# An antibody Fv against riboflavin kinase

The starting design is an antibody Fv modelled across a loop-rich face of riboflavin kinase. All structures and binding outcomes here come from computation, not measurement. Numbering is sequential along each chain.

Target: MGGENIVLDGIVTTGSKEGAFFMSLEPYIIAMKEKLGFTPFKGTLNLKVDNQQAQNFISLLQLITIDGFKKGIKKFGEVKCYPCKIKEIPCAIIIPEFTCYGPDIAEVIAEVNLRKTLSLKDGDKITIEK

Starting design: VH: EVQLVESGGGLIQPGGSLRLSCAASGFFFWYYSMSWVRQAPGKGLEWVSVIFNSGRTHYADSVKGRFTISRDNSKNTLYLQMSSLRAEDTAVYYCARIFSYYFDYWGQGTMVTVSS VL: DIQMTQSPFTLSASVGDRVTITCRASQSVGDDLNWYQQKPGKAPKLLIYAASNLYSGVPSRFSGSESGTDFTLTISSLQPEDFATYYCQQFYNFPTTFGQGTKVEIK

Computed backbone of the complex, before any changes:
């Protein structure tokens, strides 16, 4: 029981405007509230992670899939969400079908602004828990 | 280094079947969506099919119902099962890795020739 | 489906020339337009993504621009290794589609 706390260590890195844009799209927001239990803050916390540690950690998490949608003729892809916690704050690691990052970046969403709430800056170390 | 190596091409008669494979290495295959793109001799590039990192698939109309894209993440391998082959399917078949909205890495291709 | 029309189909040029290749989309694709280079017997390589962004490792003599549904690839000073076929691609919608290609030949 106690030895089952697998974690993912990461280093806070600069996010992109694309994360904030995608978290502003209403079909995603509505589905995330329904399936994850929170309305995501319009932005992501991006963490530089070890690829193998990340793969191992994510393999232990529940997968929740957020459906894609159309806006005009443009299709927006599905988003895989993996519920987790940072300092007891409910979060999810996301992997979109059209991801703009490699597997060495963990994109994290939460209801709150994690940078502000946890006083994080680029280069700070943080740990994601199941 | 990222590598994509296609295999399984060859000479086949119309109506026949082939399975193409694309062996991936140097990256975490499960994380990426993958595509097949073909090029008829002396012609341009034609997208064939995609399989997303979610497992969802999509096909060009010219191959829908005849080709099946699949992946085995435990073997780091992308597949294209082709059936009911026609002369117009003659092409070099490339596997390509999707990043964002573009193909960032391509294999060297495998040749499929459909001829009597 | 979104048609991509390239011009010219063939272009003869000398080393040092400024080369311009045009691609027109049959409808709006935003900036989801890519440029690839292909040499004979080789797979394509990405040059430009999202209309104007230079892919990592691509020489700065390559650039991309857009105006409405018209997209341009420019090689500011052609080098011997630039003789190849160039393809545009829209990745705005499925099916993702390519232009017919522009072959840049030595004069």
């Amino acid at each position: 029981m106690g030895g089952e706390n697998i974690v993912l260590d990461g280093i806070v890195t600069t996010g992109s405007k694309e994360g904030a844009f995608f978290m502003s799209l209403e079909p995603y927001i509505i589905a995330m509230k329904e399936k994850l239990g929170f309305t995501p803050f319009k932005g992501t916390l991006n963490l530089k992670v070890d690829n193998q540690q990340a793969q191992n950690f994510i393999s232990l998490l529940q997968l929740i899939t957020i459906d894609g949608f159309k806006k005009g003729i443009k299709k927006f892809g599905e988003v895989k969400c993996y519920p987790c916690k940072i300092k007891e704050i409910p979060c999810a690691i996301i992997i979109p079908e059209f991801t703009c990052y490699g597997p060495d970046i963990a994109e994290v969403i939460a209801e709150v602004n994690l940078r502000k709430t946890l006083s994080l800056k680029d280069g700070d170390k943080i740990t994601i828990e199941k | 280094e990222v590598q994509l190596v296609e295999s399984g091409g060859g000479l086949i008669q119309p109506g026949g079947s082939l399975r193409l494979s694309c062996a991936a290495s140097g990256f975490f295959f499960w994380y990426y969506s993958m595509s097949w793109v073909r090029q008829a001799p002396g012609k341009g590039l034609e997208w064939v099919s995609v399989i997303f990192n979610s497992g969802r698939t999509h096909y060009a109309d010219s191959v829908k119902g005849r080709f099946t894209i699949s992946r085995d993440n435990s073997k780091n391998t992308l597949y294209l099962q082709m059936s009911s082959l026609r002369a117009e399917d003659t092409a070099v078949y490339y596997c390509a890795r999707i990043f964002s909205y573009y193909f960032d890495y391509w294999g060297q291709g495998t040749m499929v020739t459909v001829s009597s | 489906d979104i048609q991509m029309t390239q011009s010219p189909f063939t272009l003869s040029a000398s080393v040092g020339d400024r080369v311009t290749i045009t691609c027109r989309a049959s409808q709006s694709v935003g900036d989801d337009l890519n440029w690839y280079q292909q040499k004979p017997g080789k797979a394509p390589k990405l040059l430009i993504y999202a209309a104007s962004n230079l892919y990592s490792g691509v020489p700065s003599r390559f650039s991309g621009s857009e105006s409405g549904t018209d997209f341009t690839l420019t090689i500011s000073s052609l080098q011997p290794e630039d003789f190849a076929t160039y393809y545009c691609q829209q990745f705005y919608n499925f099916p993702t589609t390519f232009g017919q290609g522009t072959k840049v030949e030595i004069k």

The heavy chain follows the target's I95–P103 stretch. Heavy-chain Y31 lies along it, heavy-chain F52 and Y101 meet target F98, and heavy-chain R56 pairs with target E78 and E97. The light chain reaches target F98 and the I73–K74 edge.

## The central loop and the K74 edge

Round 1 combines heavy-chain Y32H and F52M. The tyrosine rests on target P103, the phenylalanine on target E97 and F98. The pair seems strongly unfavorable to predicted binding. No reliable pose emerges, so although both large rings may matter, neither change can be blamed alone.

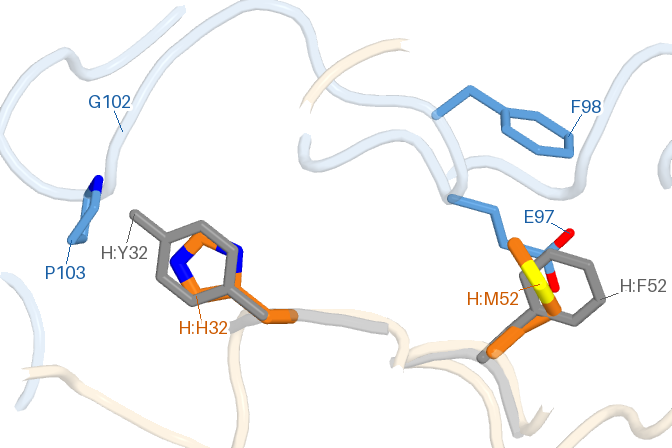
Heavy-chain Y32H and F52M laid onto the earlier pose, with old side chains gray, new ones orange, and target E97, F98, G102 and P103 blue. Dashes in these pictures mark polar contacts in a single prediction; the discussion ignores those that don't recur across predictions.

Round 2 makes heavy-chain S100R, where serine hydrogen-bonds backbone to backbone with target T99, and light-chain Y92F, where tyrosine contacts target I73 and K74. The variant is a better predicted binder and becomes the working design. Arginine keeps the backbone bond, lies against target C100 and hydrogen-bonds to its backbone, while phenylalanine retains the tyrosine's contacts. Heavy-chain Y31 loses its bond to target T99. Arginine's reach is a plausible explanation, but the changes are not separated.

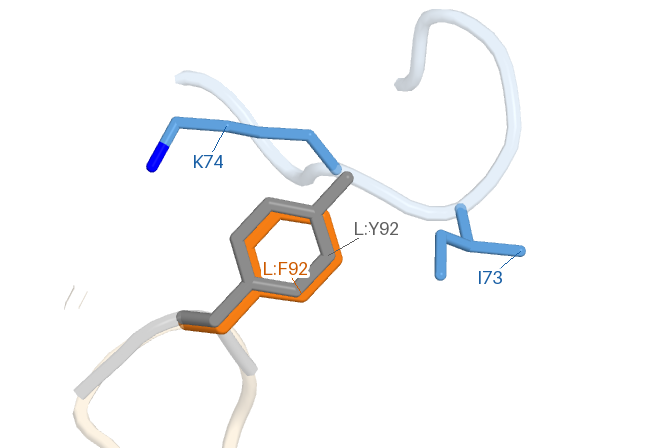
Light-chain Y92F beside target I73 and K74.

Round 3 tries light-chain T96W, replacing a threonine with no consistent target contact. Following this change, the Fv is expected to bind about as strongly as before, so threonine stays. The tryptophan and light-chain F91 reach target F98 while light-chain F94 leaves it, suggesting an even trade of aromatic contacts.

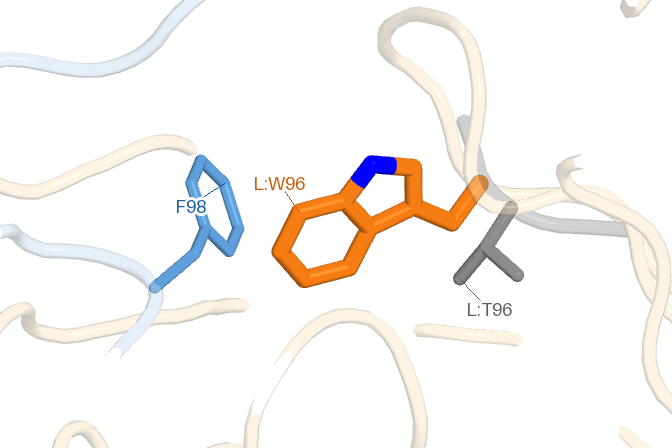
Light-chain T96W beside target F98.

Round 4 pairs light-chain D31N and D32E. The first aspartate has no stable target contact; the second forms a salt bridge with target K74. Grafting both onto the working design improves its modelled grip, and they are kept. Asparagine still makes no lasting contact, and glutamate only grazes the lysine. Heavy-chain R56 no longer sits near the like-charged target K75, but that also happens in round 3, so the contacts leave the gain unexplained.

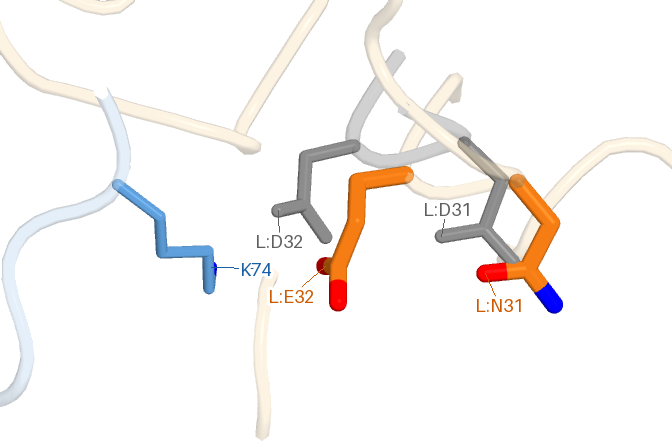
Light-chain D31N and D32E near target K74.

Round 5 returns to light-chain T96W, with the threonine still making no regular contact. Here it seems unfavorable to predicted binding and is dropped. Tryptophan again reaches target F98 as light-chain F94 leaves, but light-chain F91 gains nothing, and heavy-chain R56 loses its packing against target E78. The trade may now be a net loss.

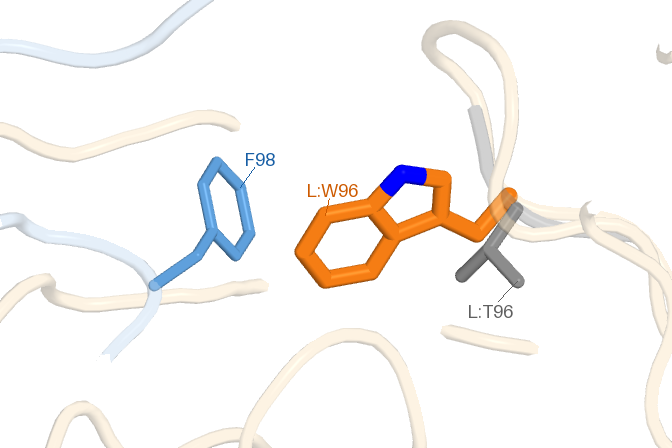
Light-chain T96W and target F98.

## Around target F98, E97 and K74

Round 6 makes heavy-chain Y101R, replacing a ring that leans on target F98. The variant is about as good a predicted binder as the working design, which keeps tyrosine. Arginine preserves the contact and hydrogen-bonds to the backbone of target K75, but approaches the positive target K74. Repulsion may cancel the new bond.

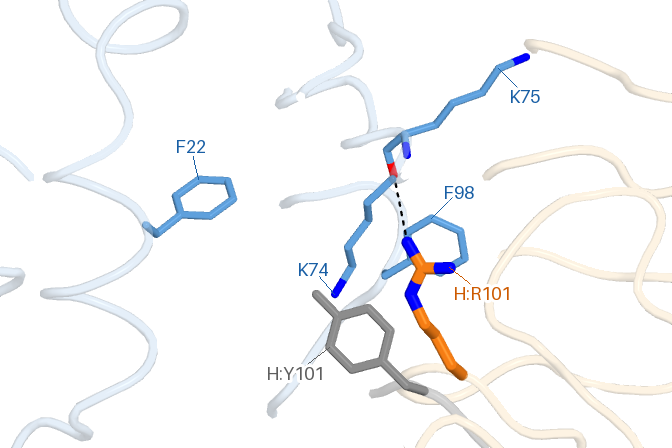
Heavy-chain Y101R among target F22, K74, K75 and F98.

Round 7 tests heavy-chain S54L, where serine touches and hydrogen-bonds to target E97. Following the change, computed binding is weaker, and serine stays. Leucine instead contacts target L63, E78 and K80. That packing apparently cannot repay the loss of a hydroxyl partnering the carboxylate.

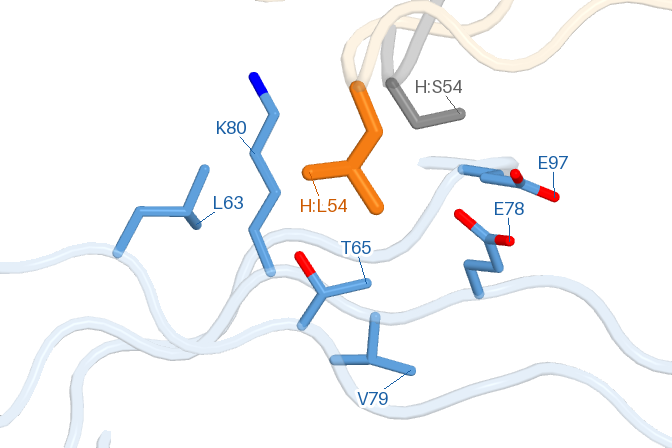
Heavy-chain S54L among target L63, E78, K80 and E97.

Round 8 makes light-chain E32L, replacing the glutamate that grazes target K74. Grafting it in greatly loosens the predicted grip, and it is discarded. The model finds no dependable pose. Since aspartate and glutamate are both accommodated, I suspect the nearby lysine favors an acidic neighbor even without a firm salt bridge.

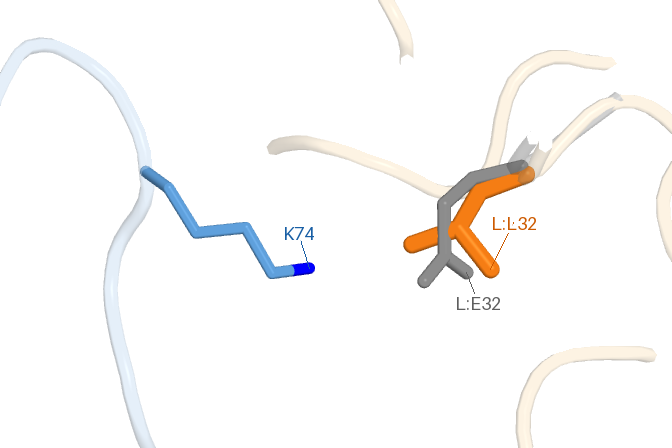
Light-chain E32L laid onto the earlier pose near target K74.

## CDR-L3 and CDR-H1

Round 9 introduces light-chain P95I, at a proline with no sustained target contact. It seems favorable to predicted binding and joins the working design. Isoleucine makes no steady contact either, but light-chain N93 and F94 now lie against target K75, and the asparagine hydrogen-bonds to its backbone. Removing proline's backbone constraint probably lets the loop settle closer.

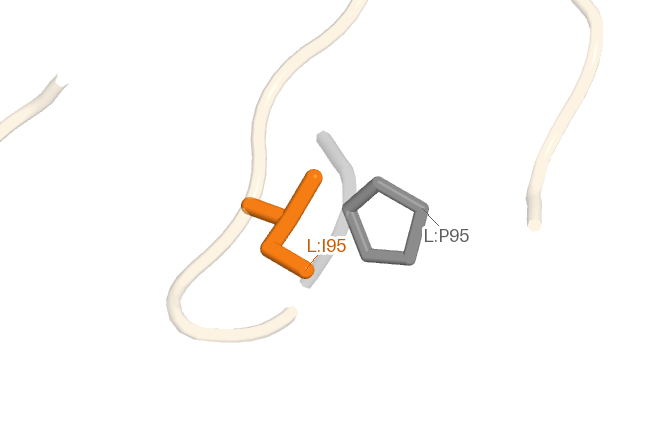
Light-chain P95I, with no target residue close enough to draw.

Round 10 combines heavy-chain Y31L and light-chain N93W. The tyrosine contacts target I95, T99 and Y101–P103, hydrogen-bonding to the backbone of target Y101 and G102; the asparagine bonds to the backbone of target I73 and K75. The variant is a far worse predicted binder and is set aside. It has no convincing pose. Either change could disrupt recognition of the target's backbone, and their effects cannot be separated.

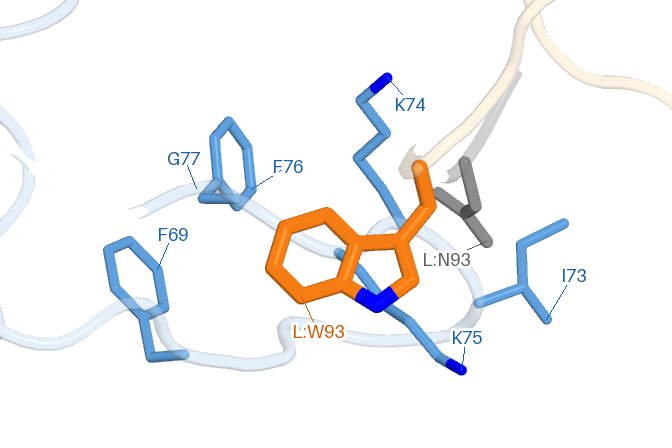
Light-chain N93W laid onto the earlier pose near target I73, K74, K75 and F76.

Round 11 revisits light-chain T96W, the threonine still lacking a persistent contact. Following the change, the Fv is predicted to bind more strongly, and tryptophan is kept. It meets target F98, and this time light-chain F94 stays there too. The gain comes despite losing heavy-chain W30's hydrogen bond to target Q55 and the bonds that light-chain E32 and F92 by now make to target K74. Only light-chain P95I distinguishes this background from round 5, so the altered loop probably accommodates both rings.

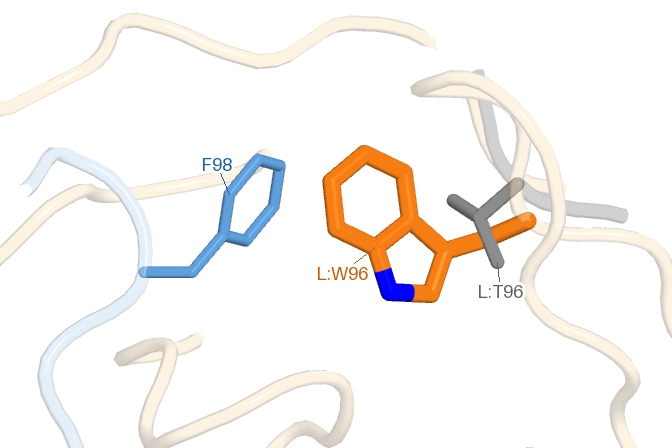
Light-chain T96W next to target F98.

Round 12 tries heavy-chain F28Y, where phenylalanine rests on target N51, Q52, Q55 and P103. Grafting it in leaves the modelled grip essentially unchanged, so phenylalanine remains. Tyrosine keeps these contacts except target Q52, and its hydroxyl gains no hydrogen bond, which may explain the indifference.

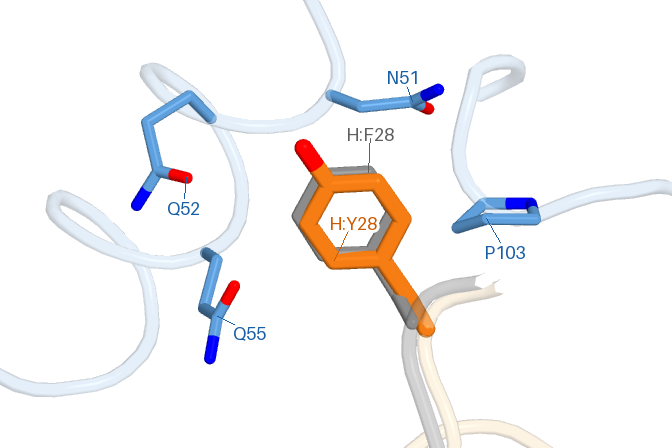
Heavy-chain F28Y beside target N51, Q52, Q55 and P103.

## Against target C100 and Y101

Round 13 pairs heavy-chain F99M with light-chain F92P. The heavy-chain ring lies on target C100 and Y101, the light-chain ring on target I73. Together they seem strongly unfavorable to predicted binding and are dropped. Methionine keeps its position's contacts and adds target T99. Proline loses touch with the target, while light-chain N93 loses its bond to target K75 and light-chain F94 leaves target F76. Distortion of CDR-L3 is plausible, though methionine may contribute.

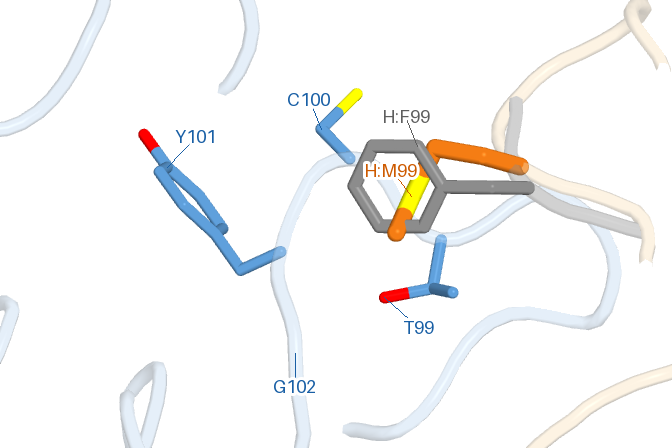
Heavy-chain F99M beside target T99, C100, Y101 and G102.

Round 14 makes heavy-chain F52W and F99E, whose phenylalanines cover target E97–F98 and C100–Y101 respectively. The variant is a much worse predicted binder and is not kept. Tryptophan holds the same partners, but glutamate only skims the target's loop. Heavy-chain S33 loses its bond to the backbone of target E97, and light-chain W96 leaves target F98. Crowding by the larger ring, a charge on a nonpolar patch, or both could be responsible.

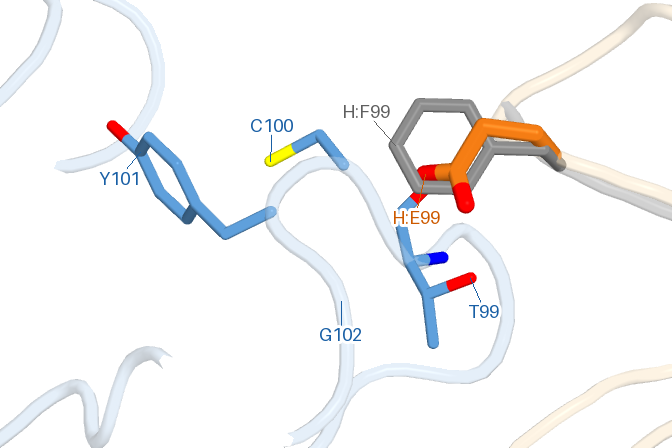
Heavy-chain F99E beside target T99, C100, Y101 and G102.

## The assembled interface

The best design is the one from round 11, carrying heavy-chain S100R and light-chain D31N, D32E, Y92F, P95I and T96W. Its predicted binding is far better than at the start, and its interface is modelled with confidence. Here heavy-chain R100 also forms a salt bridge with target E18.

Final design: VH: EVQLVESGGGLIQPGGSLRLSCAASGFFFWYYSMSWVRQAPGKGLEWVSVIFNSGRTHYADSVKGRFTISRDNSKNTLYLQMSSLRAEDTAVYYCARIFRYYFDYWGQGTMVTVSS VL: DIQMTQSPFTLSASVGDRVTITCRASQSVGNELNWYQQKPGKAPKLLIYAASNLYSGVPSRFSGSESGTDFTLTISSLQPEDFATYYCQQFFNFIWTFGQGTKVEIK

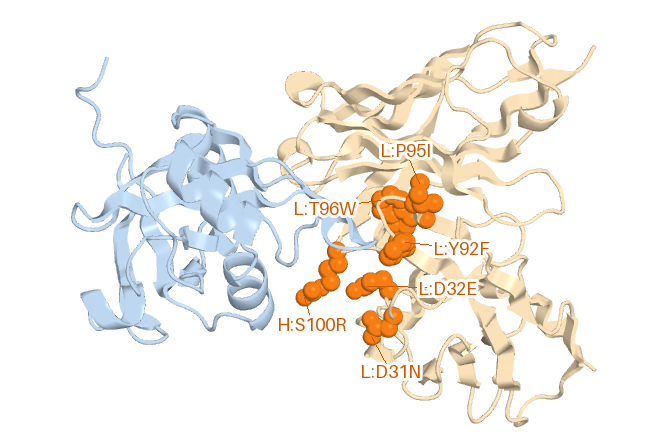
The final complex, with target pale blue, binder pale orange, and changed side chains as orange spheres.

## What this target wants

The predictions favor rings around target F98: heavy-chain F52 and Y101, and light-chain F91, F94 and W96. Arginine is tolerated at heavy-chain 101, and light-chain W96 helps only once isoleucine replaces the adjacent proline. Heavy-chain Y31, Y32 and F99 cover the rest of that target loop and look worth preserving, although they are changed only in pairs.

Around this core, the models favor a small hydrogen-bond donor at heavy-chain 54 for target E97 and an acid at light-chain 32 near target K74. The best design also uses heavy-chain R56 and R100 to reach target glutamates, and light-chain N93 to bond to the backbone of target I73 and K75.

The predictions argue against leucine at heavy-chain 54 or light-chain 32. Less certainly, they discourage proline at light-chain 92, bulk at light-chain 93 and charge at heavy-chain 99.